# Mutational analysis of a minibinder against a MarR family regulator

## The starting design

The starting design is a 67-residue minibinder that lays two helices against a MarR family winged helix-turn-helix transcriptional regulator from Methanobacterium petrolearium. All structures and binding outcomes described here are computed predictions, not assay measurements.

Target sequence: MNLTEGQVPCLVALSKKEQLTQDDLAKMFHIDKGTIARSIQKLEDKKLVQRVQDPVNRRRYRLSLTEKGEKIIPEILNAEKKWEDTIFKNFSPEEHSLLVEGVEALAKNSLDISKK

Starting binder sequence: HMPFKDFSPKEKRQAIKNVLRALKWIVANMIIDIEVNMEPGDEEAKKLFDVLSKLYSAMDQKYKALD

Modelled complex:
Amino acid sequence: MNLTEGQVPCLVALSKKEQLTQDDLAKMFHIDKGTIARSIQKLEDKKLVQRVQDPVNRRRYRLSLTEKGEKIIPEILNAEKKWEDTIFKNFSPEEHSLLVEGVEALAKNSLDISKK
Amino acid sequence: HMPFKDFSPKEKRQAIKNVLRALKWIVANMIIDIEVNMEPGDEEAKKLFDVLSKLYSAMDQKYKALD
Repeated sequence: MNLTEGQVPCLVALSKKEQLTQDDLAKMFHIDKGTIARSIQKLEDKKLVQRVQDPVNRRRYRLSLTEKGEKIIPEILNAEKKWEDTIFKNFSPEEHSLLVEGVEALAKNSLDISKK
Repeated sequence: HMPFKDFSPKEKRQAIKNVLRALKWIVANMIIDIEVNMEPGDEEAKKLFDVLSKLYSAMDQKYKALD
């Protein structure tokens, strides 16, 4: 599947939480509204994503995966796993976990600096 | 094994891009996990979410600039 780098996280997010909007995705990945709108349109054109009218607010649309979109999620995750296995081939599982924990710790520490 | 300083400019760009791609995926999953699991009113999770989102964007901008 010919997906751009920014489209993959959006598809994975939609696979894990229903009722996300374009604005939700823009906030998650800090993407400007024009860029996210074009990315979602391309995913709609590929029939991977569909707009669903919000039953509470009819002027609002929520995004969901189509059946085709749901079926490619395992393929996306498998491809990302293979790439991770390659780039981390000399890392033990413990070293990989420490990297992930380190990124989270840096993010949390940055919040403490901002409160000063 | 060649040290990074001896890489050609093209090799340096590709190595940095590969590292950024790995970090972007890690951070994206952290953002998605918070979005899925965050309870209303969890101010700590909301602040962490905002920082991670900005980090993802900064890495994405650098990643694309190396192309």

On the binder's first helix, Trp25 lies against the target's Val8, Val12, Leu77, Glu80 and Glu84, while Ile32 meets its Val12, Ala13, Lys16, Met28 and Phe29. The binder's Arg21, Lys24 and Glu35 form salt bridges with the target's Glu80, Glu5 and Lys17, respectively. The second helix runs past the target's Lys27 to His30 and also covers its Ala107, Lys108 and Leu111.

Each step mutates the working design, meaning the best binder so far, and is compared with it. Mutations are discarded unless described as carried forward.

## Ser53Gln

When Ser53Gln is introduced, the predicted complex is weaker. Like serine, glutamine at this second-helix position hydrogen-bonds to the backbone of the target's Lys27 and Met28, and it adds contact with Met28 and His30. However, the binder's Ile32, Glu35 and Phe49 separate from the target's Met28, Leu20 and Lys27, respectively. The longer side chain may crowd a closely fitted region.

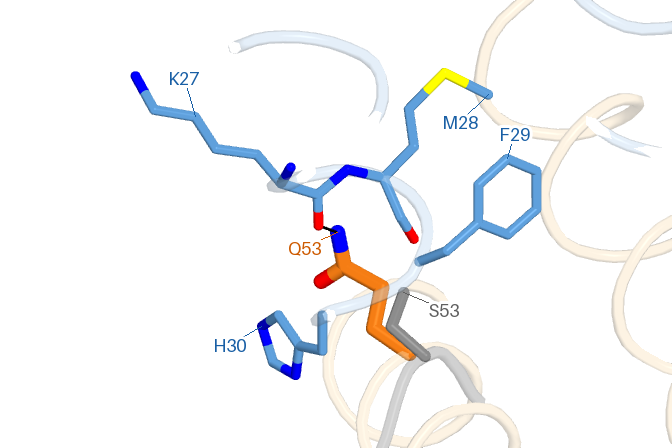
Ser53Gln beside the target's Lys27, Met28, Phe29 and His30, with the old side chain in gray, the new one in orange and target residues in blue. Each close-up shows one of several predicted models, with close polar atoms joined by dashes; some don't hold up in repeat predictions, and the text doesn't count them.

## Ile31Ala and Ile32Gln

The probable effect of Ile31Ala with Ile32Gln is a severe impairment of binding. Both first-helix isoleucines originally rest on the target's Met28 and Phe29, with Ile32 also reaching Val12, Ala13 and Lys16. The mutant cannot be placed reliably on the target, so its contacts are unknown. Shrinking one side chain and making the other polar plausibly undermines a hydrophobic patch, though their shares cannot be separated.

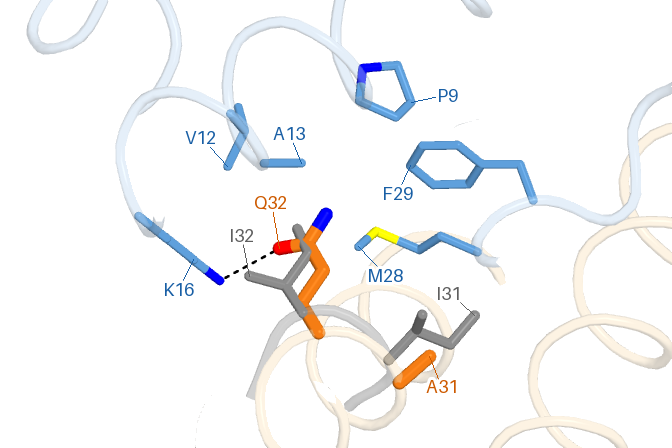
Ile31Ala and Ile32Gln with the target's Val12, Ala13, Lys16, Met28 and Phe29.

## Asn29Val and Ser53Lys

The predicted consequence of Asn29Val and Ser53Lys is weakened binding. The binder's Asn29 only grazes the target's Lys16, and valine finds no lasting partner. Lys53 leans on the target's Met28, Phe29 and His30 but keeps the backbone hydrogen bond only to Lys27. The binder's Tyr56 gains contact with the target's Ile31, while the neighboring contacts lost with Gln53 disappear again. Crowding at position 53 may recur, although valine could also contribute.

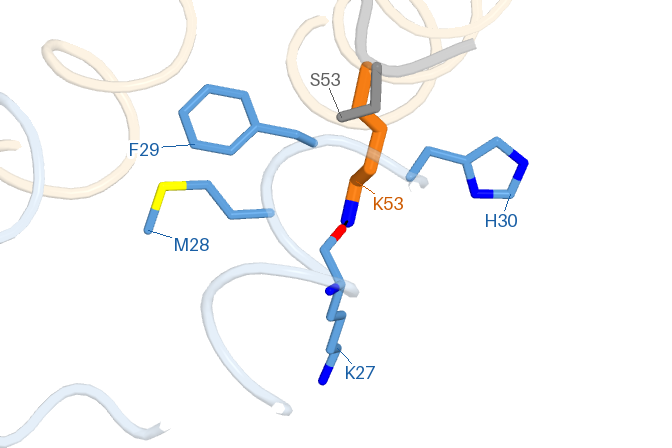
Ser53Lys beside the target's Lys27, Met28, Phe29 and His30.

## Val19Thr and Met30Pro

Val19Thr together with Met30Pro is predicted to weaken binding. In the first helix, Val19 brushes the target's Ile87 and Met30 covers its Val100 and Val103; neither replacement holds a contact. The binder's Trp25 also parts from the target's Glu84. Proline lacks the backbone amide hydrogen that a helix relies on, making it the likelier cause, though it is not tested alone.

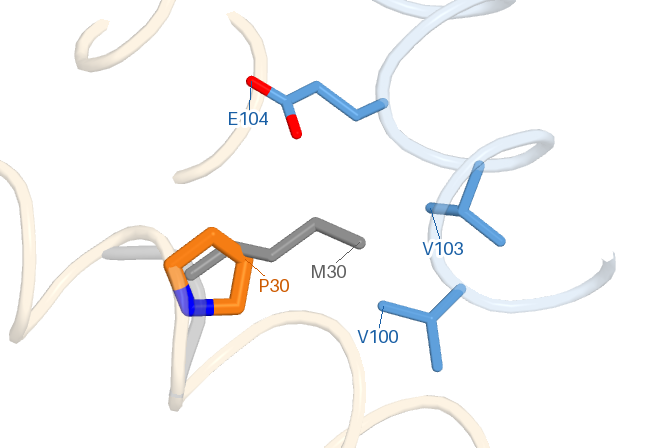
Met30Pro near the target's Val100, Val103 and Glu104.

## Trp25Tyr and Phe49Ile

Relative to the working design, Trp25Tyr and Phe49Ile make the modelled interaction weaker. Tyrosine keeps the target's Val8 and Glu80 and reaches Glu5, but gives up Val12, Leu77 and Glu84. Isoleucine lacks the contacts of Phe49 with the target's Lys27 and Met28. Nearby, the binder's Asp33 gains a salt bridge to the target's Lys16, while its Ile32 and Glu35 lose packing. Either smaller side chain could leave too much surface uncovered.

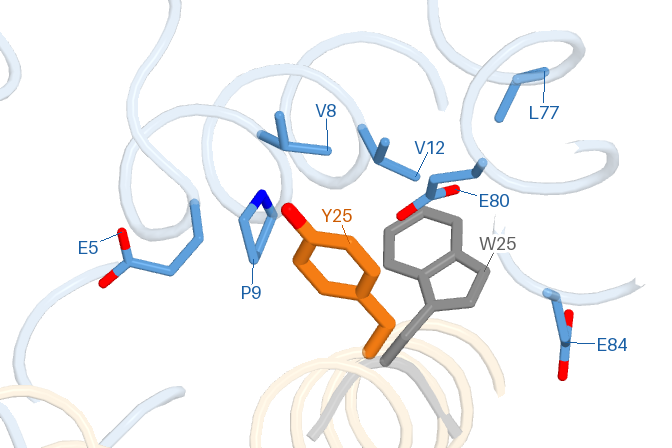
Trp25Tyr with the target's Glu5, Val8, Val12, Leu77, Glu80 and Glu84.

## Trp25His

With Trp25His alone, the complex is expected to be weaker. Histidine hydrogen-bonds to the target's Glu80 and rests against it, but abandons the rest of tryptophan's site. The binder's Arg21 loses its salt bridge to Glu80, and its Ala28 leaves the target's Pro9. Taken with the tyrosine variant, this suggests that the site needs a broad, largely nonpolar ring, for which a hydrogen bond is a poor substitute.

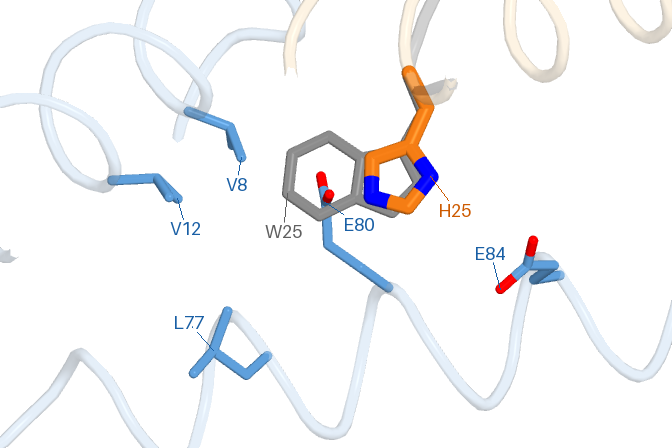
Trp25His with the target's Val8, Val12, Leu77, Glu80 and Glu84.

## Lys47Tyr and Ser53His

Lys47Tyr and Ser53His bring a probable large impairment of binding. Tyrosine preserves the contact of Lys47 with the target's Leu111, whereas histidine retains the backbone hydrogen bond to Lys27 but not to Met28. The binder's Lys54 and Ser57 both disengage from the target's His30, and its Ile32 from Met28. This again fits a shortage of room at position 53, although an effect of tyrosine is not excluded.

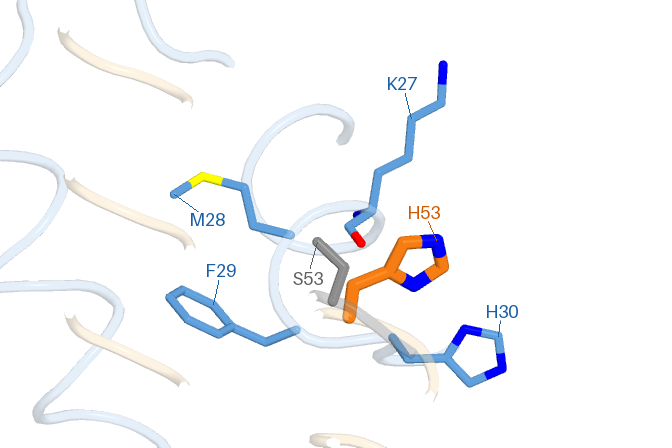
Ser53His beside the target's Lys27, Met28, Phe29 and His30.

## Ala22Ser

The computed consequence of Ala22Ser is essentially preserved binding. Alanine, on the first helix, sits against the target's Ile87 and Phe88. Serine keeps Ile87 and exchanges Phe88 for a hydrogen bond to the target's Trp83. The polar gain and nonpolar loss appear to balance.

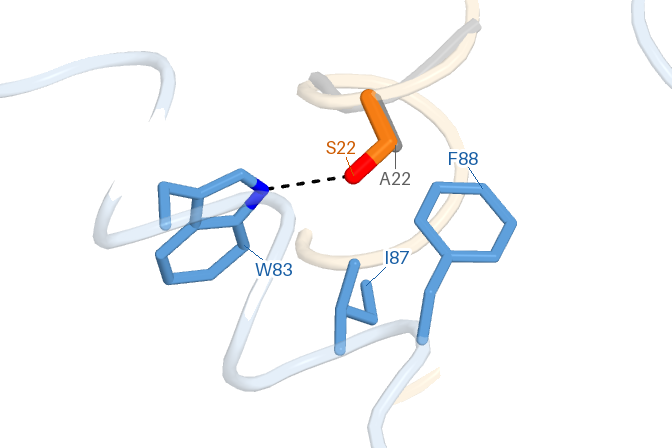
Ala22Ser beside the target's Trp83, Ile87 and Phe88.

## Ile32Asn

Ile32Asn greatly weakens predicted binding. Asparagine still touches the target's Ala13 and Lys16 but no longer its hydrophobic Val12, Met28 and Phe29, and the binder's Ala28 loses the target's Pro9. An amide is costly to bury among nonpolar groups, which would account for this result and could also explain the earlier one involving Gln32.

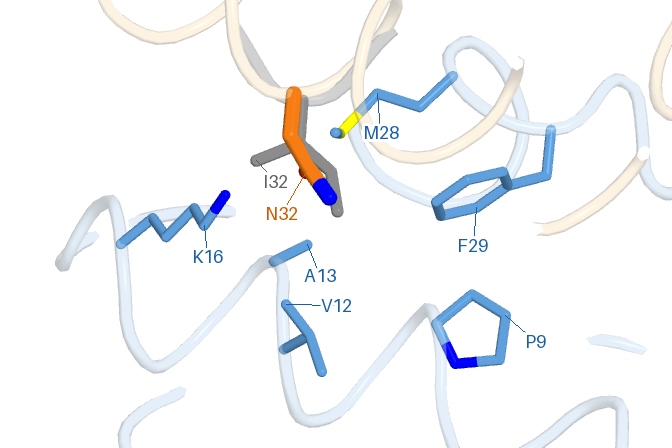
Ile32Asn with the target's Val12, Ala13, Lys16, Met28 and Phe29.

## Phe49Leu

Compared with the working design, Phe49Leu makes the predicted interaction neither stronger nor weaker. Leucine lets go of the target's Lys27 and Met28, and the binder's Ile32 and Glu35 lose the target's Met28 and Leu20. These contacts seem dispensable, so their loss is unlikely by itself to explain the position 53 results. Suspicion in the Trp25Tyr and Phe49Ile pair also shifts toward tyrosine.

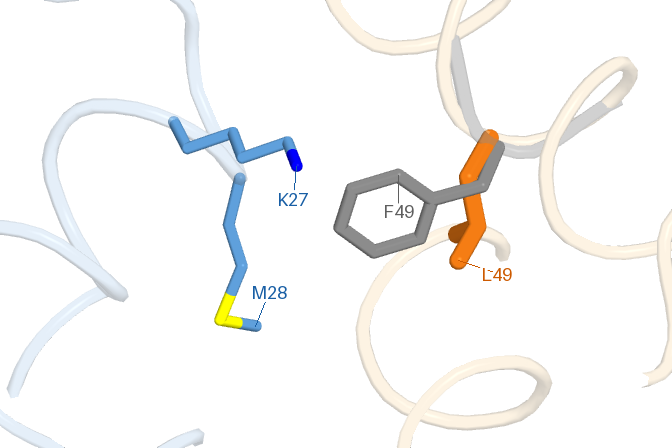
Phe49Leu near the target's Lys27 and Met28.

## Ile31Val and Lys54Ile

When Ile31Val and Lys54Ile are introduced, the modelled complex is tighter, and both are carried forward. Valine stays on the target's Met28 but releases Phe29, while isoleucine, like the lysine before it, lies against the target's His30. The contacts offer no clear explanation. A compact nonpolar side chain may suit the histidine ring better than a flexible charged one, but neither mutation can be credited alone.

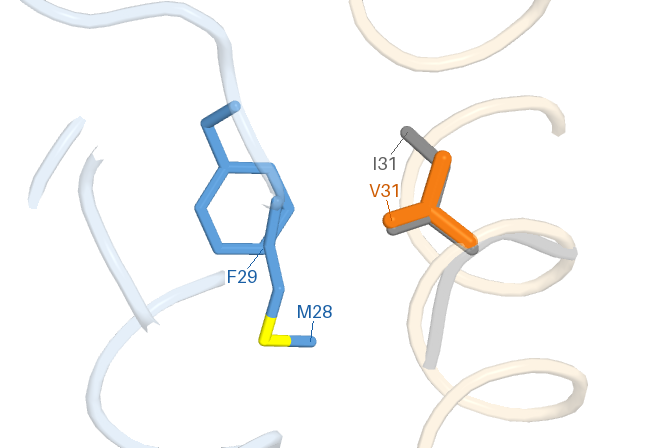
Ile31Val beside the target's Met28 and Phe29.

## Tyr56Leu

Tyr56Leu is a probable impairment to binding. Both side chains reach from the second helix to the target's Phe29. With leucine, the binder's Ala28 loses the target's Pro9, although its Asp33 pairs with the target's Lys16. An aromatic ring may fit Phe29 better, but the contacts only partly account for the decline.

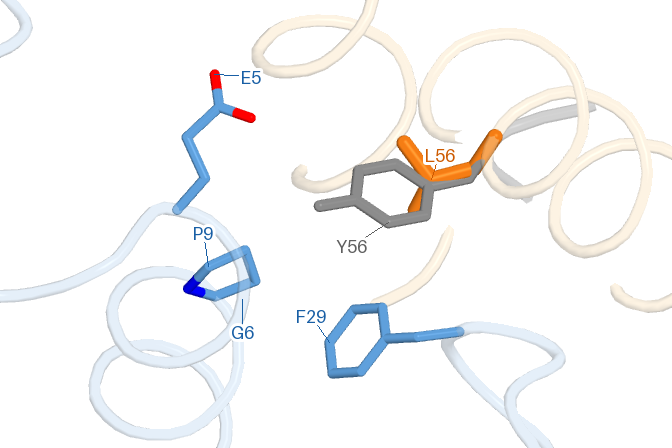
Tyr56Leu with the target's Glu5, Gly6, Pro9 and Phe29.

## Met30Trp and Leu48Tyr

The expected result of Met30Trp and Leu48Tyr is weakened binding. Trp30 covers the target's Val100, Val103 and Glu104. Tyr48 keeps the target's Ala107 and Lys108 and hydrogen-bonds to Glu104, which leucine simply touches. The Asp33 salt bridge reappears, but the binder's Ala22 and Leu52 lose the target's Phe88 and Ala107, respectively. Two bulky rings on one target helix may hold the surrounding surfaces apart.

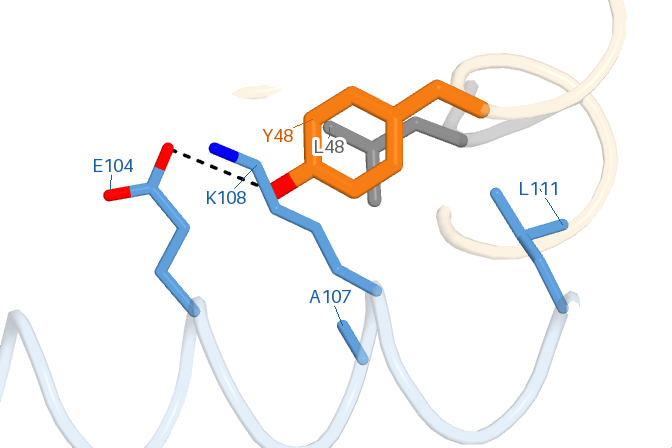
Leu48Tyr beside the target's Glu104, Ala107, Lys108 and Leu111.

## Ser57Gly

Ser57Gly improves predicted binding and is carried forward. Serine, on the second helix, touches the target's His30 and hydrogen-bonds to its backbone, whereas glycine only skims Phe29 and His30. Meanwhile, the binder's Ser53 gains packing against the target's Met28. Removing the side chain may let the helix settle more closely, outweighing the lost hydrogen bond.

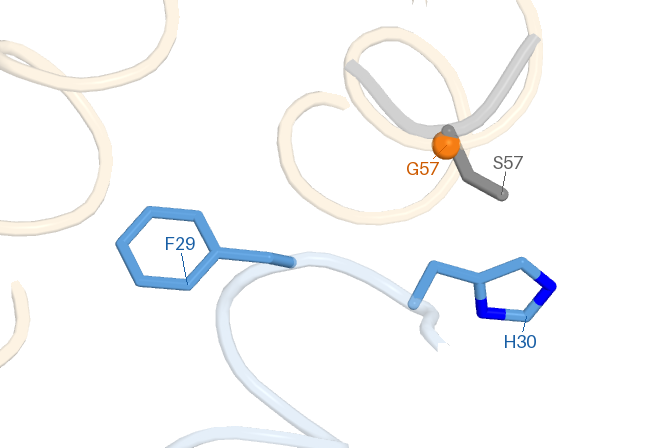
Ser57Gly beside the target's Phe29 and His30.

## Met30Lys and Leu48Arg

Against the updated working design, Met30Lys and Leu48Arg leave the computed interaction about as strong. Lys30 loses the target's Val103 but forms salt bridges with Glu101 and Glu104 and a hydrogen bond to the Val100 backbone. Arg48 also pairs with Glu104, giving up Ala107 and Lys108. The binder's Leu52 shifts from the target's Ala107 to Glu104, and its Lys47 leaves Leu111. Charge pairing seems to offset the lost packing.

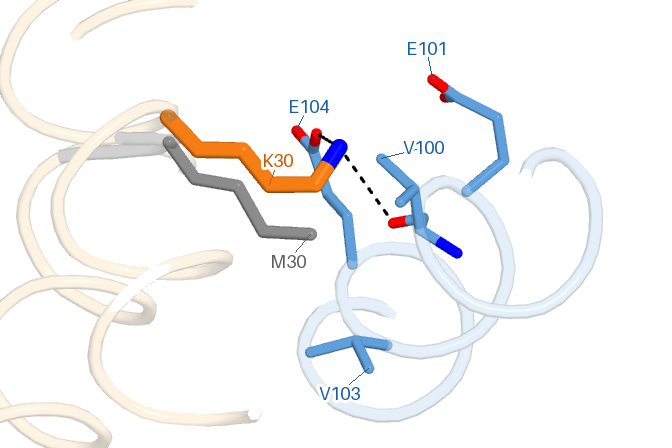
Met30Lys with the target's Val100, Glu101, Val103 and Glu104.

## Leu48Arg and Val51Ala

When Leu48Arg is combined with Val51Ala, the predicted complex is no different in strength. Arginine again trades the target's Ala107 and Lys108 for a salt bridge with Glu104, and alanine retains the contacts of valine with Ala107 and Leu111. The binder's Trp25 loses the target's Glu84. This part of the second helix appears fairly tolerant.

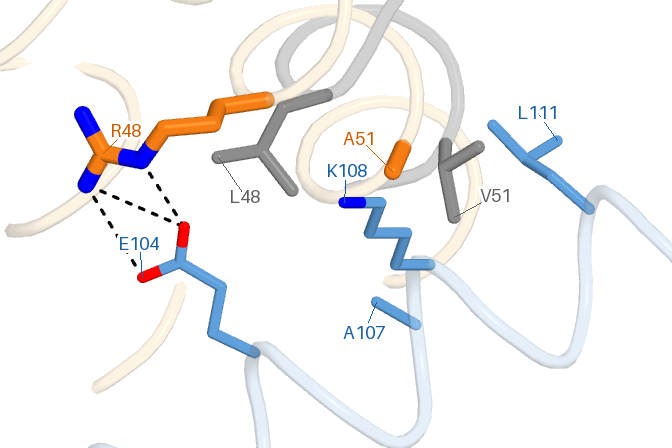
Leu48Arg and Val51Ala with the target's Glu104, Ala107, Lys108 and Leu111.

## Met2Ile

Met2Ile probably makes no difference to binding. The position lies in a loop at the binder's amino terminus, where neither side chain engages the target consistently, so little change is to be expected.

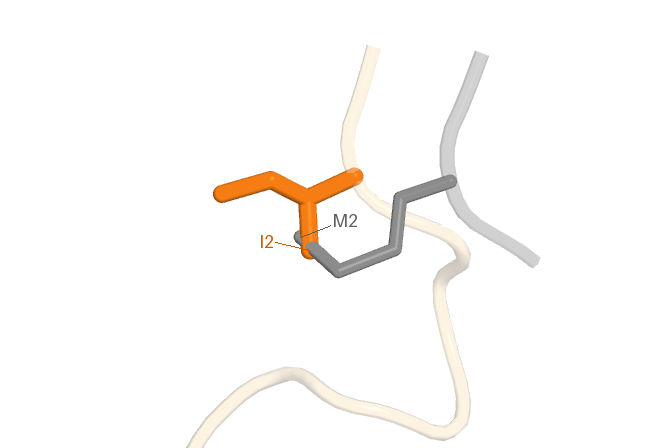
Met2Ile, with no target residue close enough to be drawn.

## Lys24Gly and Ile26Arg

The predicted consequence of Lys24Gly and Ile26Arg is greatly weakened binding. Glycine removes the salt bridge to the target's Glu5. Arginine keeps the target's Val100 but exchanges Phe88 for a salt bridge with Glu84. The binder's Leu23 gains the target's Leu99, and its Asp60 moves away from the like-charged Glu5, yet these changes do not compensate. The lost charge pair, a loosened first helix or a charge beside nonpolar residues could each be responsible.

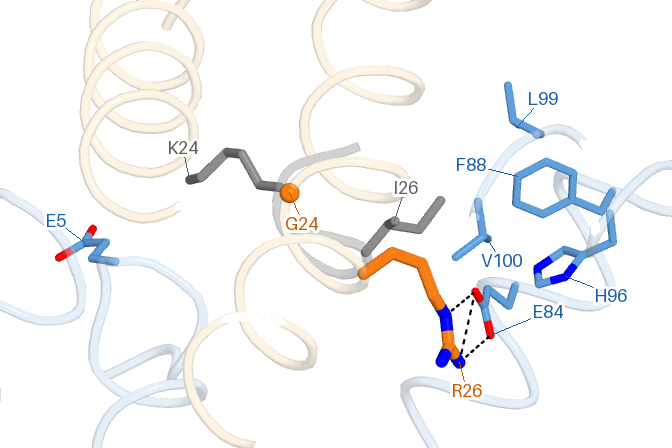
Lys24Gly and Ile26Arg with the target's Glu5, Glu84, Phe88 and Val100.

## The resulting design

The best design carries Ile31Val, Lys54Ile and Ser57Gly. It is predicted to bind far better than the starting design, with a confidently modelled interface.

Final binder sequence: HMPFKDFSPKEKRQAIKNVLRALKWIVANMVIDIEVNMEPGDEEAKKLFDVLSILYGAMDQKYKALD

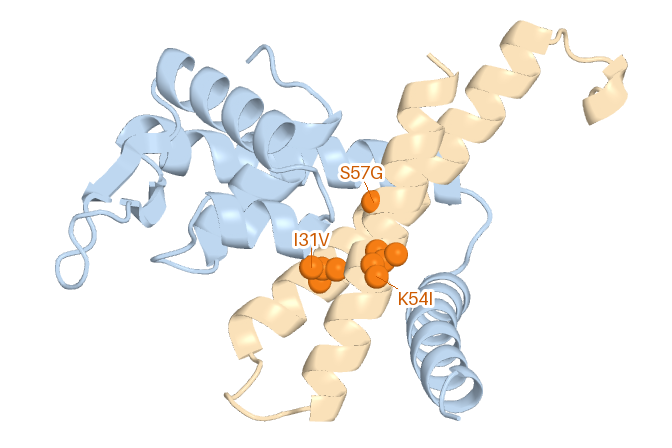
The final complex, with the target in pale blue, the binder in pale orange and the side chains that differ from the start as orange spheres.

## What the target asks of a binder

The predictions favor two hydrophobic anchors on the binder's first helix: tryptophan at position 25, spanning the target's Val8, Val12 and Leu77, and isoleucine at 32, against its Val12, Met28 and Phe29. They also support retaining Lys24 and Ile26, although these are tested only together.

On the second helix, the predictions favor small residues facing the target's Lys27 to His30, namely serine at 53 and glycine at 57, with an aromatic ring at 56 against Phe29. Valine at 31 and isoleucine at 54 are favored as a pair. Binder positions 2, 22, 49 and 51 accept modest changes, and positive charges at 30 and 48, facing the target's Glu104, are tolerated without predicted gain.

The changes to avoid are smaller rings at 25, polar amides at 32 and larger side chains at 53, and, on evidence from paired mutations only, proline at 30 and bulky aromatics at both 30 and 48. In these models, a new hydrogen bond or salt bridge at best offsets the nonpolar packing it displaces.